Designing an antibody Fv against a Chryseolinea SmpA / OmlA family protein

The target is a SmpA / OmlA family protein from Chryseolinea, possibly just one domain of it. The site is a set of strands and nearby loops where charged residues mix with aromatic and aliphatic ones.

Target sequence: MRTLPLIIGVFLAWNSVGQPMQDKHRPQFYDSTLNGLRLRDRASIERIMGITDNIVDHETEQTEIVNESGNQLLTMIFHPGDVINEFSEFKIEYNKERKLPKFRIYEKEFITGKGIRLGITKEQLLKTLGEPKEKKQDAWLYYYKQKNGLLYFGNYYFKDEMLDGFWFGEEYP

Starting Fv: VH: EVQLVESGGGLVQPGGSLRLSCAASGFPLRYRFMHWVRQAPGKGLEWLGEIYARFSVTDYADSVKGRFTISADTSKNTAYLQMNSLRAEDTAVYYCARDELLEEPLVIDYWGQGTLVTVSS VL: DIQMTQSPSSLSASVGDRVTITCRASQDIDDLLAWYQQKPGKAPKLLIYSADSLQSGVPSRFSGSGSGTDFTLTISSLQPEDFATYYCQQHYDDPYTFGQGTKVEIK

Here is the predicted structure of the unmutated complex.
Amino acid sequence: MRTLPLIIGVFLAWNSVGQPMQDKHRPQFYDSTLNGLRLRDRASIERIMGITDNIVDHETEQTEIVNESGNQLLTMIFHPGDVINEFSEFKIEYNKERKLPKFRIYEKEFITGKGIRLGITKEQLLKTLGEPKEKKQDAWLYYYKQKNGLLYFGNYYFKDEMLDGFWFGEEYP
Amino acid sequence: EVQLVESGGGLVQPGGSLRLSCAASGFPLRYRFMHWVRQAPGKGLEWLGEIYARFSVTDYADSVKGRFTISADTSKNTAYLQMNSLRAEDTAVYYCARDELLEEPLVIDYWGQGTLVTVSS
Amino acid sequence: DIQMTQSPSSLSASVGDRVTITCRASQDIDDLLAWYQQKPGKAPKLLIYSADSLQSGVPSRFSGSGSGTDFTLTISSLQPEDFATYYCQQHYDDPYTFGQGTKVEIK
Repeated sequence: MRTLPLIIGVFLAWNSVGQPMQDKHRPQFYDSTLNGLRLRDRASIERIMGITDNIVDHETEQTEIVNESGNQLLTMIFHPGDVINEFSEFKIEYNKERKLPKFRIYEKEFITGKGIRLGITKEQLLKTLGEPKEKKQDAWLYYYKQKNGLLYFGNYYFKDEMLDGFWFGEEYP
Repeated sequence: EVQLVESGGGLVQPGGSLRLSCAASGFPLRYRFMHWVRQAPGKGLEWLGEIYARFSVTDYADSVKGRFTISADTSKNTAYLQMNSLRAEDTAVYYCARDELLEEPLVIDYWGQGTLVTVSS
Repeated sequence: DIQMTQSPSSLSASVGDRVTITCRASQDIDDLLAWYQQKPGKAPKLLIYSADSLQSGVPSRFSGSGSGTDFTLTISSLQPEDFATYYCQQHYDDPYTFGQGTKVEIK
């Protein structure tokens, strides 16, 4: 039975004076919000989405949300160990399959706190986030091992040199 | 029981290539960093690089960047080290090792037994 | 790259002695330091992580201390099975460098 990682491993570490332990140096590519939604922050979800006790699809452990026009799809991923409405990963893509999920955010586009959005160029992404850990043919991959044991990651996917999708979050391995 | 088993070492000529395998058991590789570390005869340990298997994202030490490639096949629970343009100074025992991120700062908690690579004419 | 310097390179001690090995980082690495034991012909074995945390299954005679740039591994009462080479490794920033090693020999 795995009881320990469920609770302790997802919380920020605290220093001896009760302050959250922050890494000395967050990298340029660290990006933790999307249209006011914050990774692993119930209050931000409730503020944007309202009371959402049924927001998680427990069969898939995720929630799909479209933007105002329905042409962009956000998938919020709920991992074991997350509390309800504290999604640890956000995945953004064009809604090419024209899905009609239960939820909609009335925003023209999904945009991160650092201004990342679908359709920006590789050059714009590089200027904003800096060099990735690895460049693949159609993807740039970033990661940052936080002192508290959480892994921050950012994966950015391109088509025709334009951002066609991205996926970022904090995961507890 | 967690086990890591390296294989694929041997004798190779300078300029040659060799692929090492690291078969993991007792845990799923998908959600782990796997490391490669080498030790030349009579010398200390040298970190070579790492991979996060879920996304196949890698990082390398400058000494091997461009010549060595780390990969993983999560369906086989195996990590690989492809070594190209081998040099005499690459002669070493090569270890794969697991990074445990859970609950504590990053640290390598399990090591394979190692496999010897000899680069000689 | 962060250089890790161990002292001494080797030492000889008797069973029951208190043994101290030091590791110095070329920059502040907080407490992101591990200690490993390696016996001849074997893979390294983790002893201490986060500078002072004892790995499960490691005897309590092993302890670690330090933060910032200066770190110490202590064996409070040396046993015959502690005859080995000891390495520190920083996990603060890539490449995750090791110290050059300290060989502990029993008189």

All structures and outcomes here are computational predictions, not measurements, with binding judged from modelled interfaces. Antibody residues are marked HC or LC and numbered sequentially along each chain; unmarked residues are the target's. The starting Fv is the first lead.

The first variant combines HC Tyr31Asn, HC Leu101Val and LC Leu32Tyr. HC Tyr31 grazes Glu171 and Pro173, HC Leu101 packs on Pro173, and LC Leu32 brushes Lys147. The variant is about as likely to bind, by the model, so the lead stays. HC Asn31 now rests on Pro173 and LC Tyr32 on Lys147, while HC Val101 barely reaches Pro173; gains and losses may cancel.

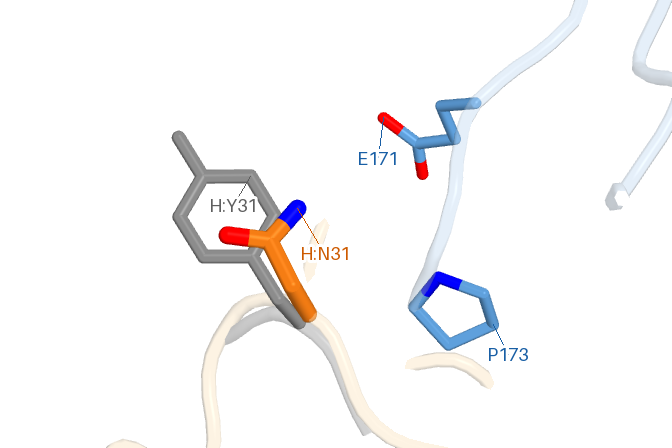
HC Tyr31Asn near Glu171 and Pro173, with the old side chain gray, the new one orange and target residues blue. These views use one predicted model apiece and draw its polar contacts as dashes; the description keeps to bonds found in a majority of the models.

Next come HC Pro28Thr, at a position with no steady target contact, and HC Leu106Phe, where the leucine lies against Lys145. This is a far poorer predicted binder, with no reliable placement on the target. Losing proline could loosen CDR-H1, but the swaps cannot be separated here.

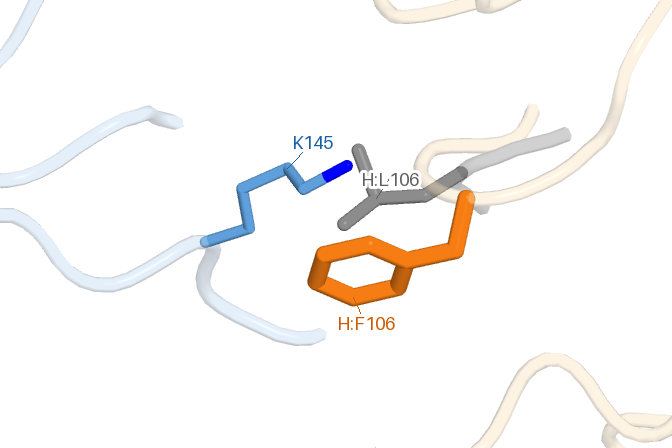
HC Leu106Phe beside Lys145.

HC Phe55Lys, HC Val57Leu and LC Asp31Lys go in together. HC Phe55 sits on Phe153, Asn155 and Trp167, HC Val57 on Leu141 and Tyr143, and LC Asp31 pairs with Lys147. By the model, binding is far less likely, and no dependable pose emerges. Putting charge on an aromatic patch and facing one lysine with another are both plausible costs.

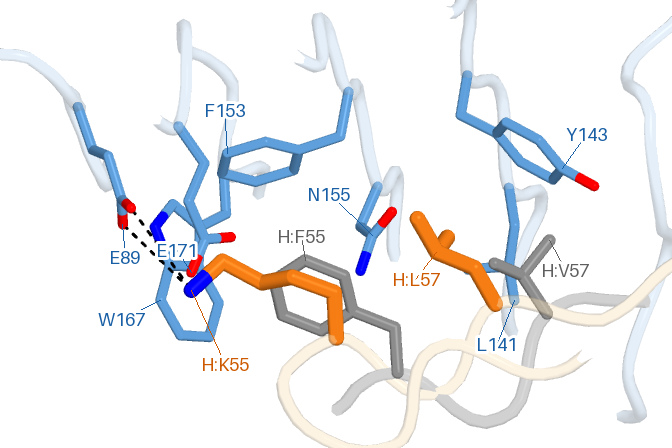
HC Phe55Lys and HC Val57Leu with Leu141, Tyr143, Phe153 and Trp167.

Another variant carries HC Tyr52Phe, LC Asp31Glu and LC Tyr96Phe. HC Tyr52 packs on Leu151 and Glu171 and hydrogen-bonds to the latter, LC Asp31 pairs with Lys147, and LC Tyr96 skims Lys145. The result is a much poorer predicted binder that the model cannot place confidently. The swaps look mild, but losing the hydroxyl facing Glu171 may matter.

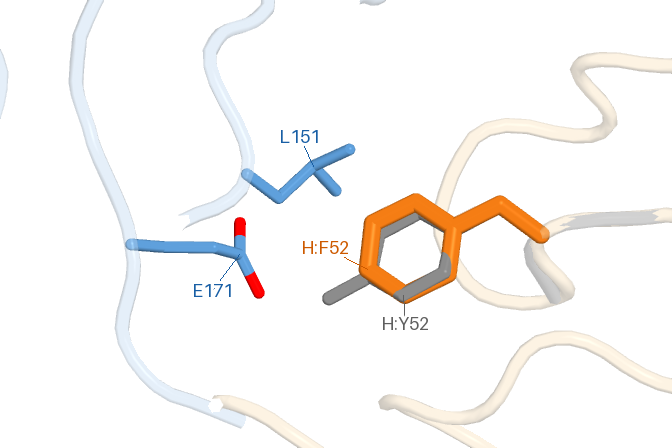
HC Tyr52Phe with Leu151 and Glu171, overlaid on the lead's pose.

HC Tyr31Asn and LC Leu32Tyr, both replacing glancing contacts, return with HC Phe33Ile, where the ring packs on Tyr143, Lys145 and Leu151. This is a better predicted binder and becomes the current lead. HC Asn31 hydrogen-bonds to the Tyr172 backbone, LC Tyr32 packs on His25 and Lys147, and HC Ile33 keeps Tyr143 and Leu151. HC Glu50 trades Lys145 for Lys133 and, like HC Tyr52, settles against Tyr143. The smaller isoleucine may give its neighbors room, though this variant also differs from the first in keeping HC Leu101.

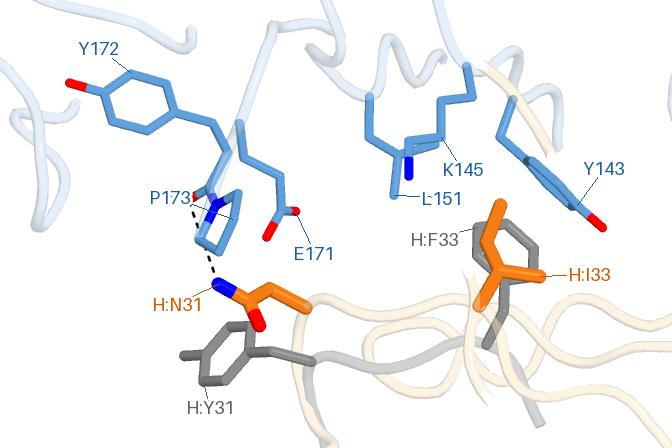
HC Phe33Ile and HC Tyr31Asn with Tyr143, Lys145, Leu151 and Tyr172.

On that background, HC Asn31Tyr and LC Tyr32Phe replace the residue bonded to Tyr172 and the ring lying on His25 and Lys147. The variant is less likely to bind, by the model. LC Phe32 keeps the same partners, while HC Tyr31 leans on Glu171 and loses the hydrogen bond. That loss is the visible suspect, although the missing LC hydroxyl could contribute.

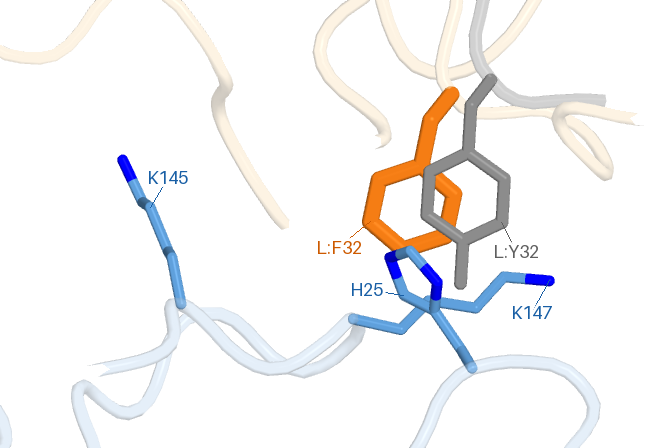
LC Tyr32Phe with His25, Lys145 and Lys147.

Then come HC Ser56Gly, HC Leu101Val and HC Leu106Phe. The serine's backbone bonds to Lys136, and the leucines touch Pro173 and Lys145, respectively. By the model this variant is more likely to bind, and it takes over as the current lead. HC Gly56 keeps the backbone bond, HC Val101 meets Gly149, and HC Glu50 returns to Lys145. HC Phe106 spreads across Lys145, Gly149, Leu150, Leu151 and Pro173, probably filling a largely nonpolar surface. Its earlier poor showing may therefore reflect HC Pro28Thr or the different background.

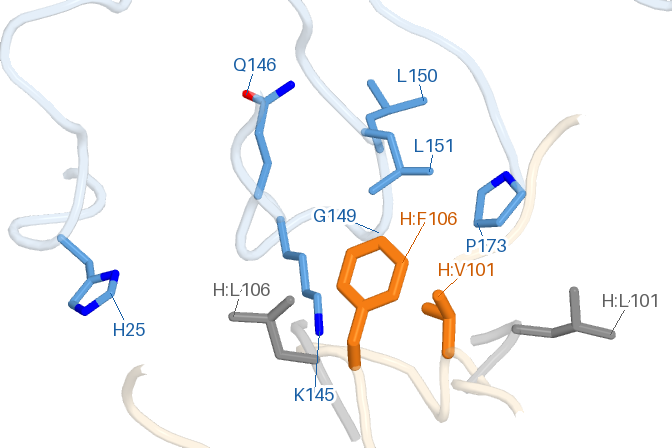
HC Leu106Phe and HC Leu101Val with Lys145, Gly149, Leu150, Leu151 and Pro173.

HC Phe106Ala changes that same ring, alongside LC Tyr92Lys and LC Asp93His, whose old side chains respectively pack on and graze His25. This is a far poorer predicted binder. None of the new residues holds a steady contact, and both the HC Glu50 bridge to Lys145 and the LC Tyr32 packing on Lys147 disappear. Lost aromatic surface and extra positive charge near a lysine-rich site could both contribute.

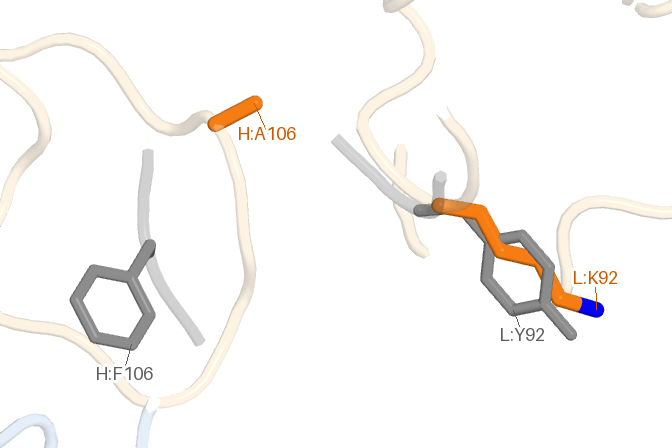
HC Phe106Ala and LC Tyr92Lys, with the lead overlaid on the variant's pose and no target residue close enough to draw.

HC Asp99Glu and LC Asp30Glu each lengthen an acid. HC Asp99 forms a salt bridge with Lys145, while LC Asp30 by now only brushes Lys147. The pair gives a better predicted binder and is carried into the current lead. HC Glu99 keeps the bridge and also packs on Lys145, whereas LC Glu30 merely grazes Lys24. Lys145 gains a salt bridge from LC Asp94 and a hydrogen bond from LC Tyr96, and LC Tyr92 forms a backbone hydrogen bond with Lys147. The longer HC side chain may help both chains gather around Lys145.

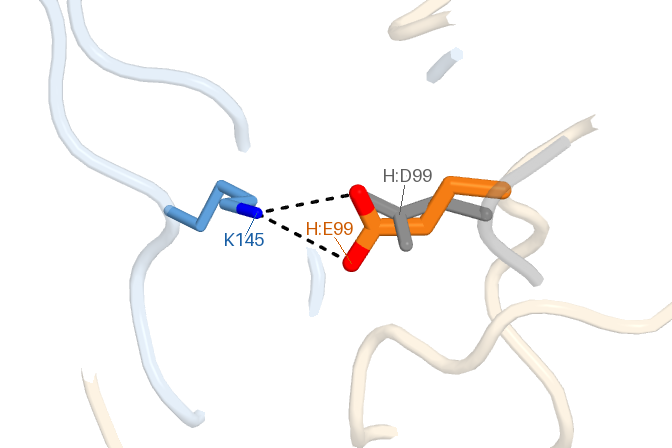
HC Asp99Glu beside Lys145.

With HC Gly56Asp and HC Val101Ile, the changes fall on the backbone partner of Lys136 and the valine touching Gly149 and Pro173. Binding becomes less likely, by the model. HC Asp56 adds a salt bridge to Lys136, but HC Ile101 loses Gly149, and HC Arg32 and HC Phe106 come off Pro173. The new ion pair may be too little to offset disturbed packing.

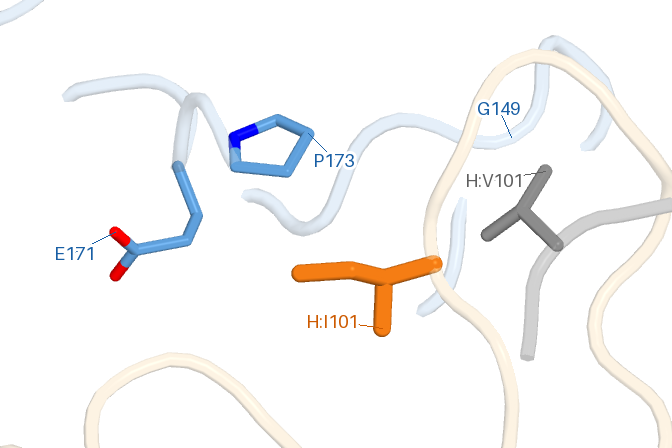
HC Val101Ile with Gly149, Glu171 and Pro173, the lead overlaid on the variant's pose.

The next variant has HC Phe55Leu, HC Val57Ile and HC Phe106Leu. The old residues cover the Phe153/Trp167 patch, Leu141/Tyr143, and the surface around Leu151, respectively. It is a much poorer predicted binder, without a trustworthy pose. All the replacements are hydrophobic, so shape and ring area probably matter too.

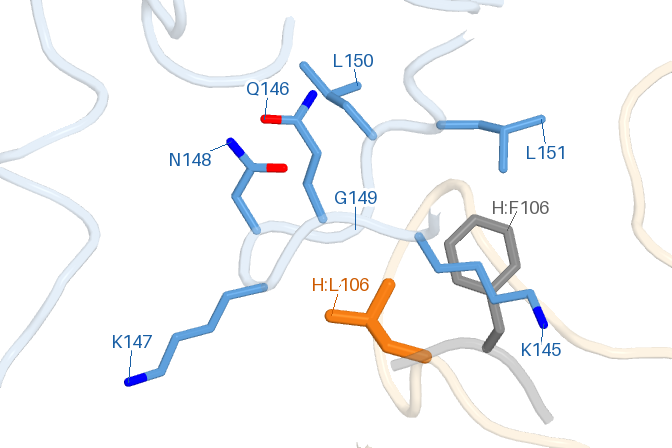
HC Phe106Leu with Lys145, Gly149, Leu150 and Leu151.

HC Gly56Lys and HC Thr58Ala alter the backbone partner of Lys136 and a threonine that bonds to Glu134 through both backbone and side chain. By the model, this is far less likely to bind, and its placement is uncertain. The new lysine may repel Lys136, and alanine has no hydroxyl to offer Glu134.

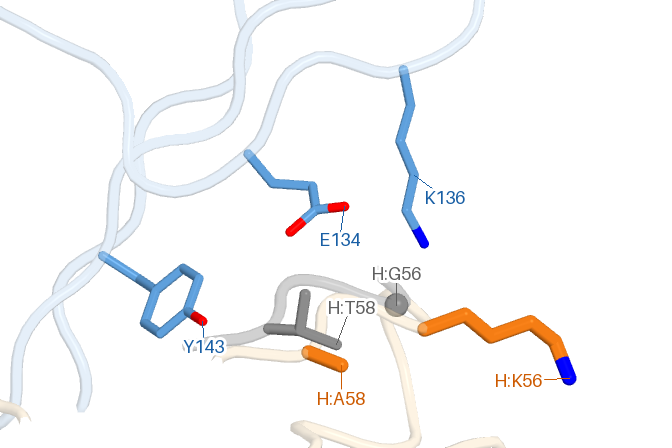
HC Thr58Ala and HC Gly56Lys with Glu134, Lys136 and Tyr143.

HC Arg32Ile, HC Ile33Lys and HC Val57Glu replace residues packed on Pro173, Tyr143/Leu151 and Leu141/Tyr143, respectively. The outcome is a far poorer predicted binder with no settled pose. Burying charges next to Tyr143 is a likely penalty.

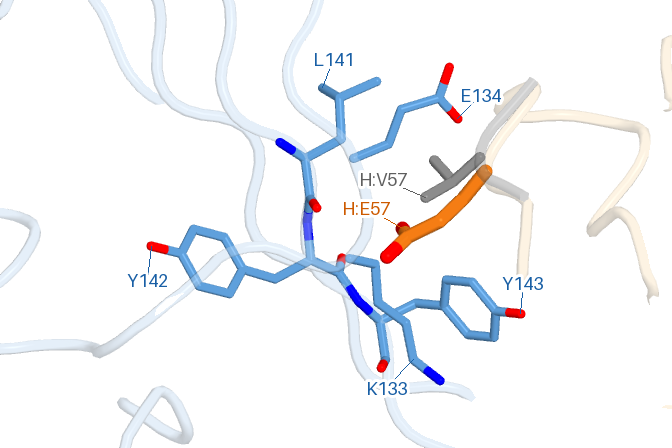
HC Val57Glu with Glu134, Leu141 and Tyr143, overlaid on the lead's pose.

In CDR-H2, HC Arg54Asn, HC Phe55Ile and HC Gly56Gln change consecutive residues. The arginine bridges Glu89 and Glu171, the ring sits on Phe153, Asn155 and Trp167, and the glycine bonds to Lys136. The variant is much less likely to bind, by the model, which finds no convincing arrangement. Asparagine lacks arginine's reach and charge, and isoleucine probably covers the aromatic patch less well.

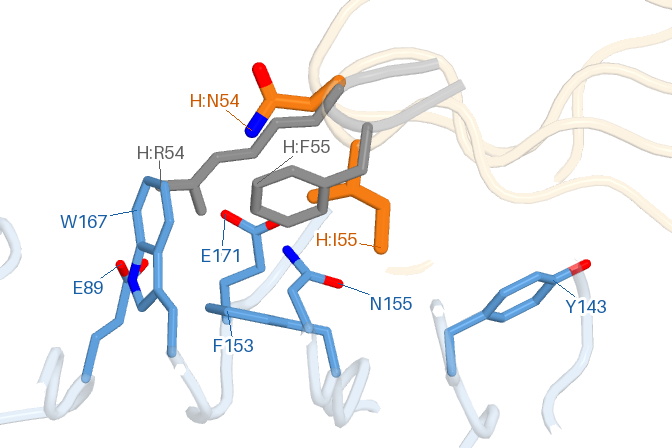
HC Phe55Ile and HC Arg54Asn with Glu89, Phe153, Trp167 and Glu171, overlaid on the lead's pose.

HC Glu50Gln, HC Phe55Tyr and HC Val101Ile follow. HC Glu50 engages Tyr143 and Lys145, HC Phe55 the aromatic patch, and HC Val101 Gly149 and Pro173. Together the swaps make a far poorer predicted binder that cannot be positioned reliably. Glutamine gives up the salt bridge, the added hydroxyl may not fit, and the isoleucine has already appeared in a poorer variant.

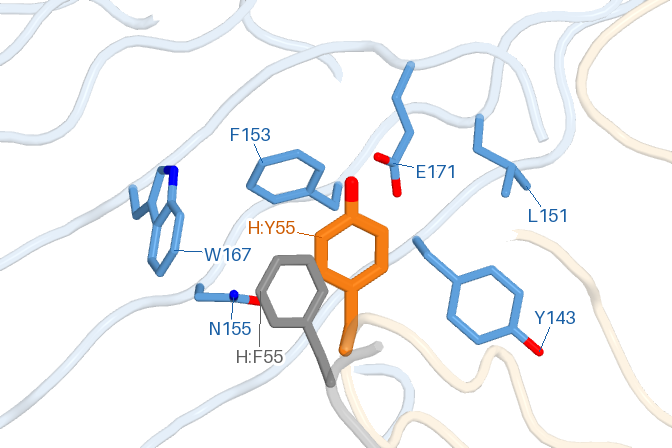
HC Phe55Tyr with Phe153, Asn155 and Trp167, overlaid on the lead's pose.

Another combination is HC Arg32Gln, HC Tyr52Met and LC Tyr92Met. HC Arg32 rests on Pro173, HC Tyr52 packs on Tyr143 and Leu151 while bonding to Glu171, and LC Tyr92 has its backbone bond with Lys147. Binding is far less likely, by the model. HC Met52 keeps the packing but loses the hydrogen bond, the other new residues make no steady contact, and HC Val101 lets go of Gly149 and Pro173. As with HC Tyr52Phe, the missing hydroxyl is a plausible contributor.

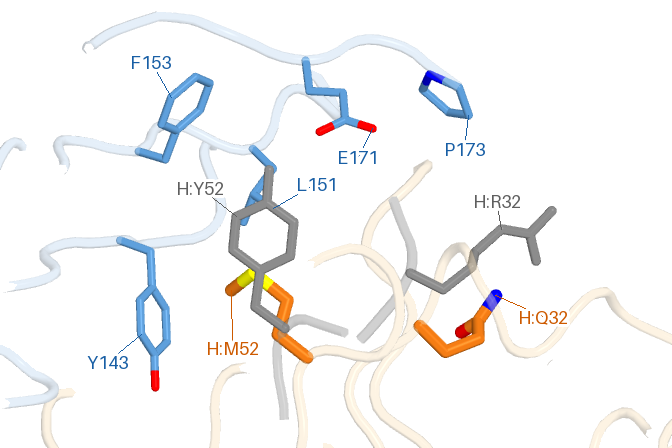
HC Tyr52Met and HC Arg32Gln with Tyr143, Leu151, Glu171 and Pro173.

The best design is the lead reached with the two longer acids. It carries HC Tyr31Asn, HC Phe33Ile, HC Ser56Gly, HC Asp99Glu, HC Leu101Val, HC Leu106Phe, LC Asp30Glu and LC Leu32Tyr. It is a far better predicted binder than the start, with a confidently modelled interface.

Final Fv: VH: EVQLVESGGGLVQPGGSLRLSCAASGFPLRNRIMHWVRQAPGKGLEWLGEIYARFGVTDYADSVKGRFTISADTSKNTAYLQMNSLRAEDTAVYYCAREEVLEEPFVIDYWGQGTLVTVSS VL: DIQMTQSPSSLSASVGDRVTITCRASQDIEDYLAWYQQKPGKAPKLLIYSADSLQSGVPSRFSGSGSGTDFTLTISSLQPEDFATYYCQQHYDDPYTFGQGTKVEIK

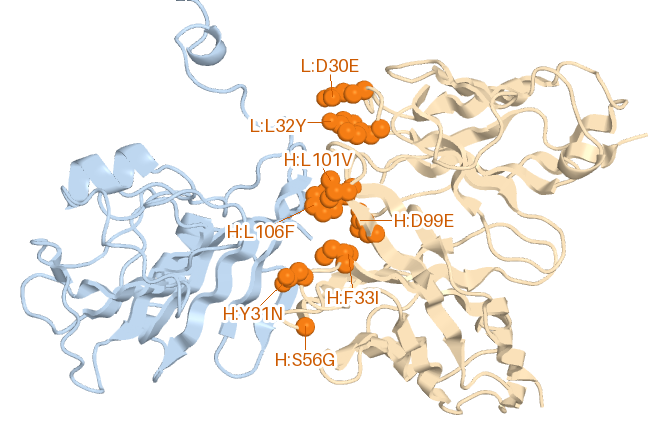
The final complex, with the target pale blue, the Fv pale orange and side chains that differ from the start as orange spheres.

Since the swaps come in groups, each positional preference is an inference. The predictions favor a nonpolar core: phenylalanine at HC 55 on Phe153 and Trp167, phenylalanine at HC 106 around Leu151, and compact branched residues at HC 33, HC 57 and HC 101. They also favor complementary polar groups, with HC Glu50, HC Glu99, LC Asp94 and LC Tyr96 around Lys145, HC Asp59 at Lys133, HC Arg54 between Glu89 and Glu171, and the hydroxyls of HC Tyr52 and HC Thr58 toward Glu171 and Glu134. At the edges, they favor HC Asn31 by Pro173, a small residue at HC 56, and tyrosines at LC 32 and LC 92 by Lys147.

The predictions argue against charging the nonpolar contacts, adding lysines near the target's own, shrinking the central phenylalanines, or accepting an extra salt bridge at the expense of packing.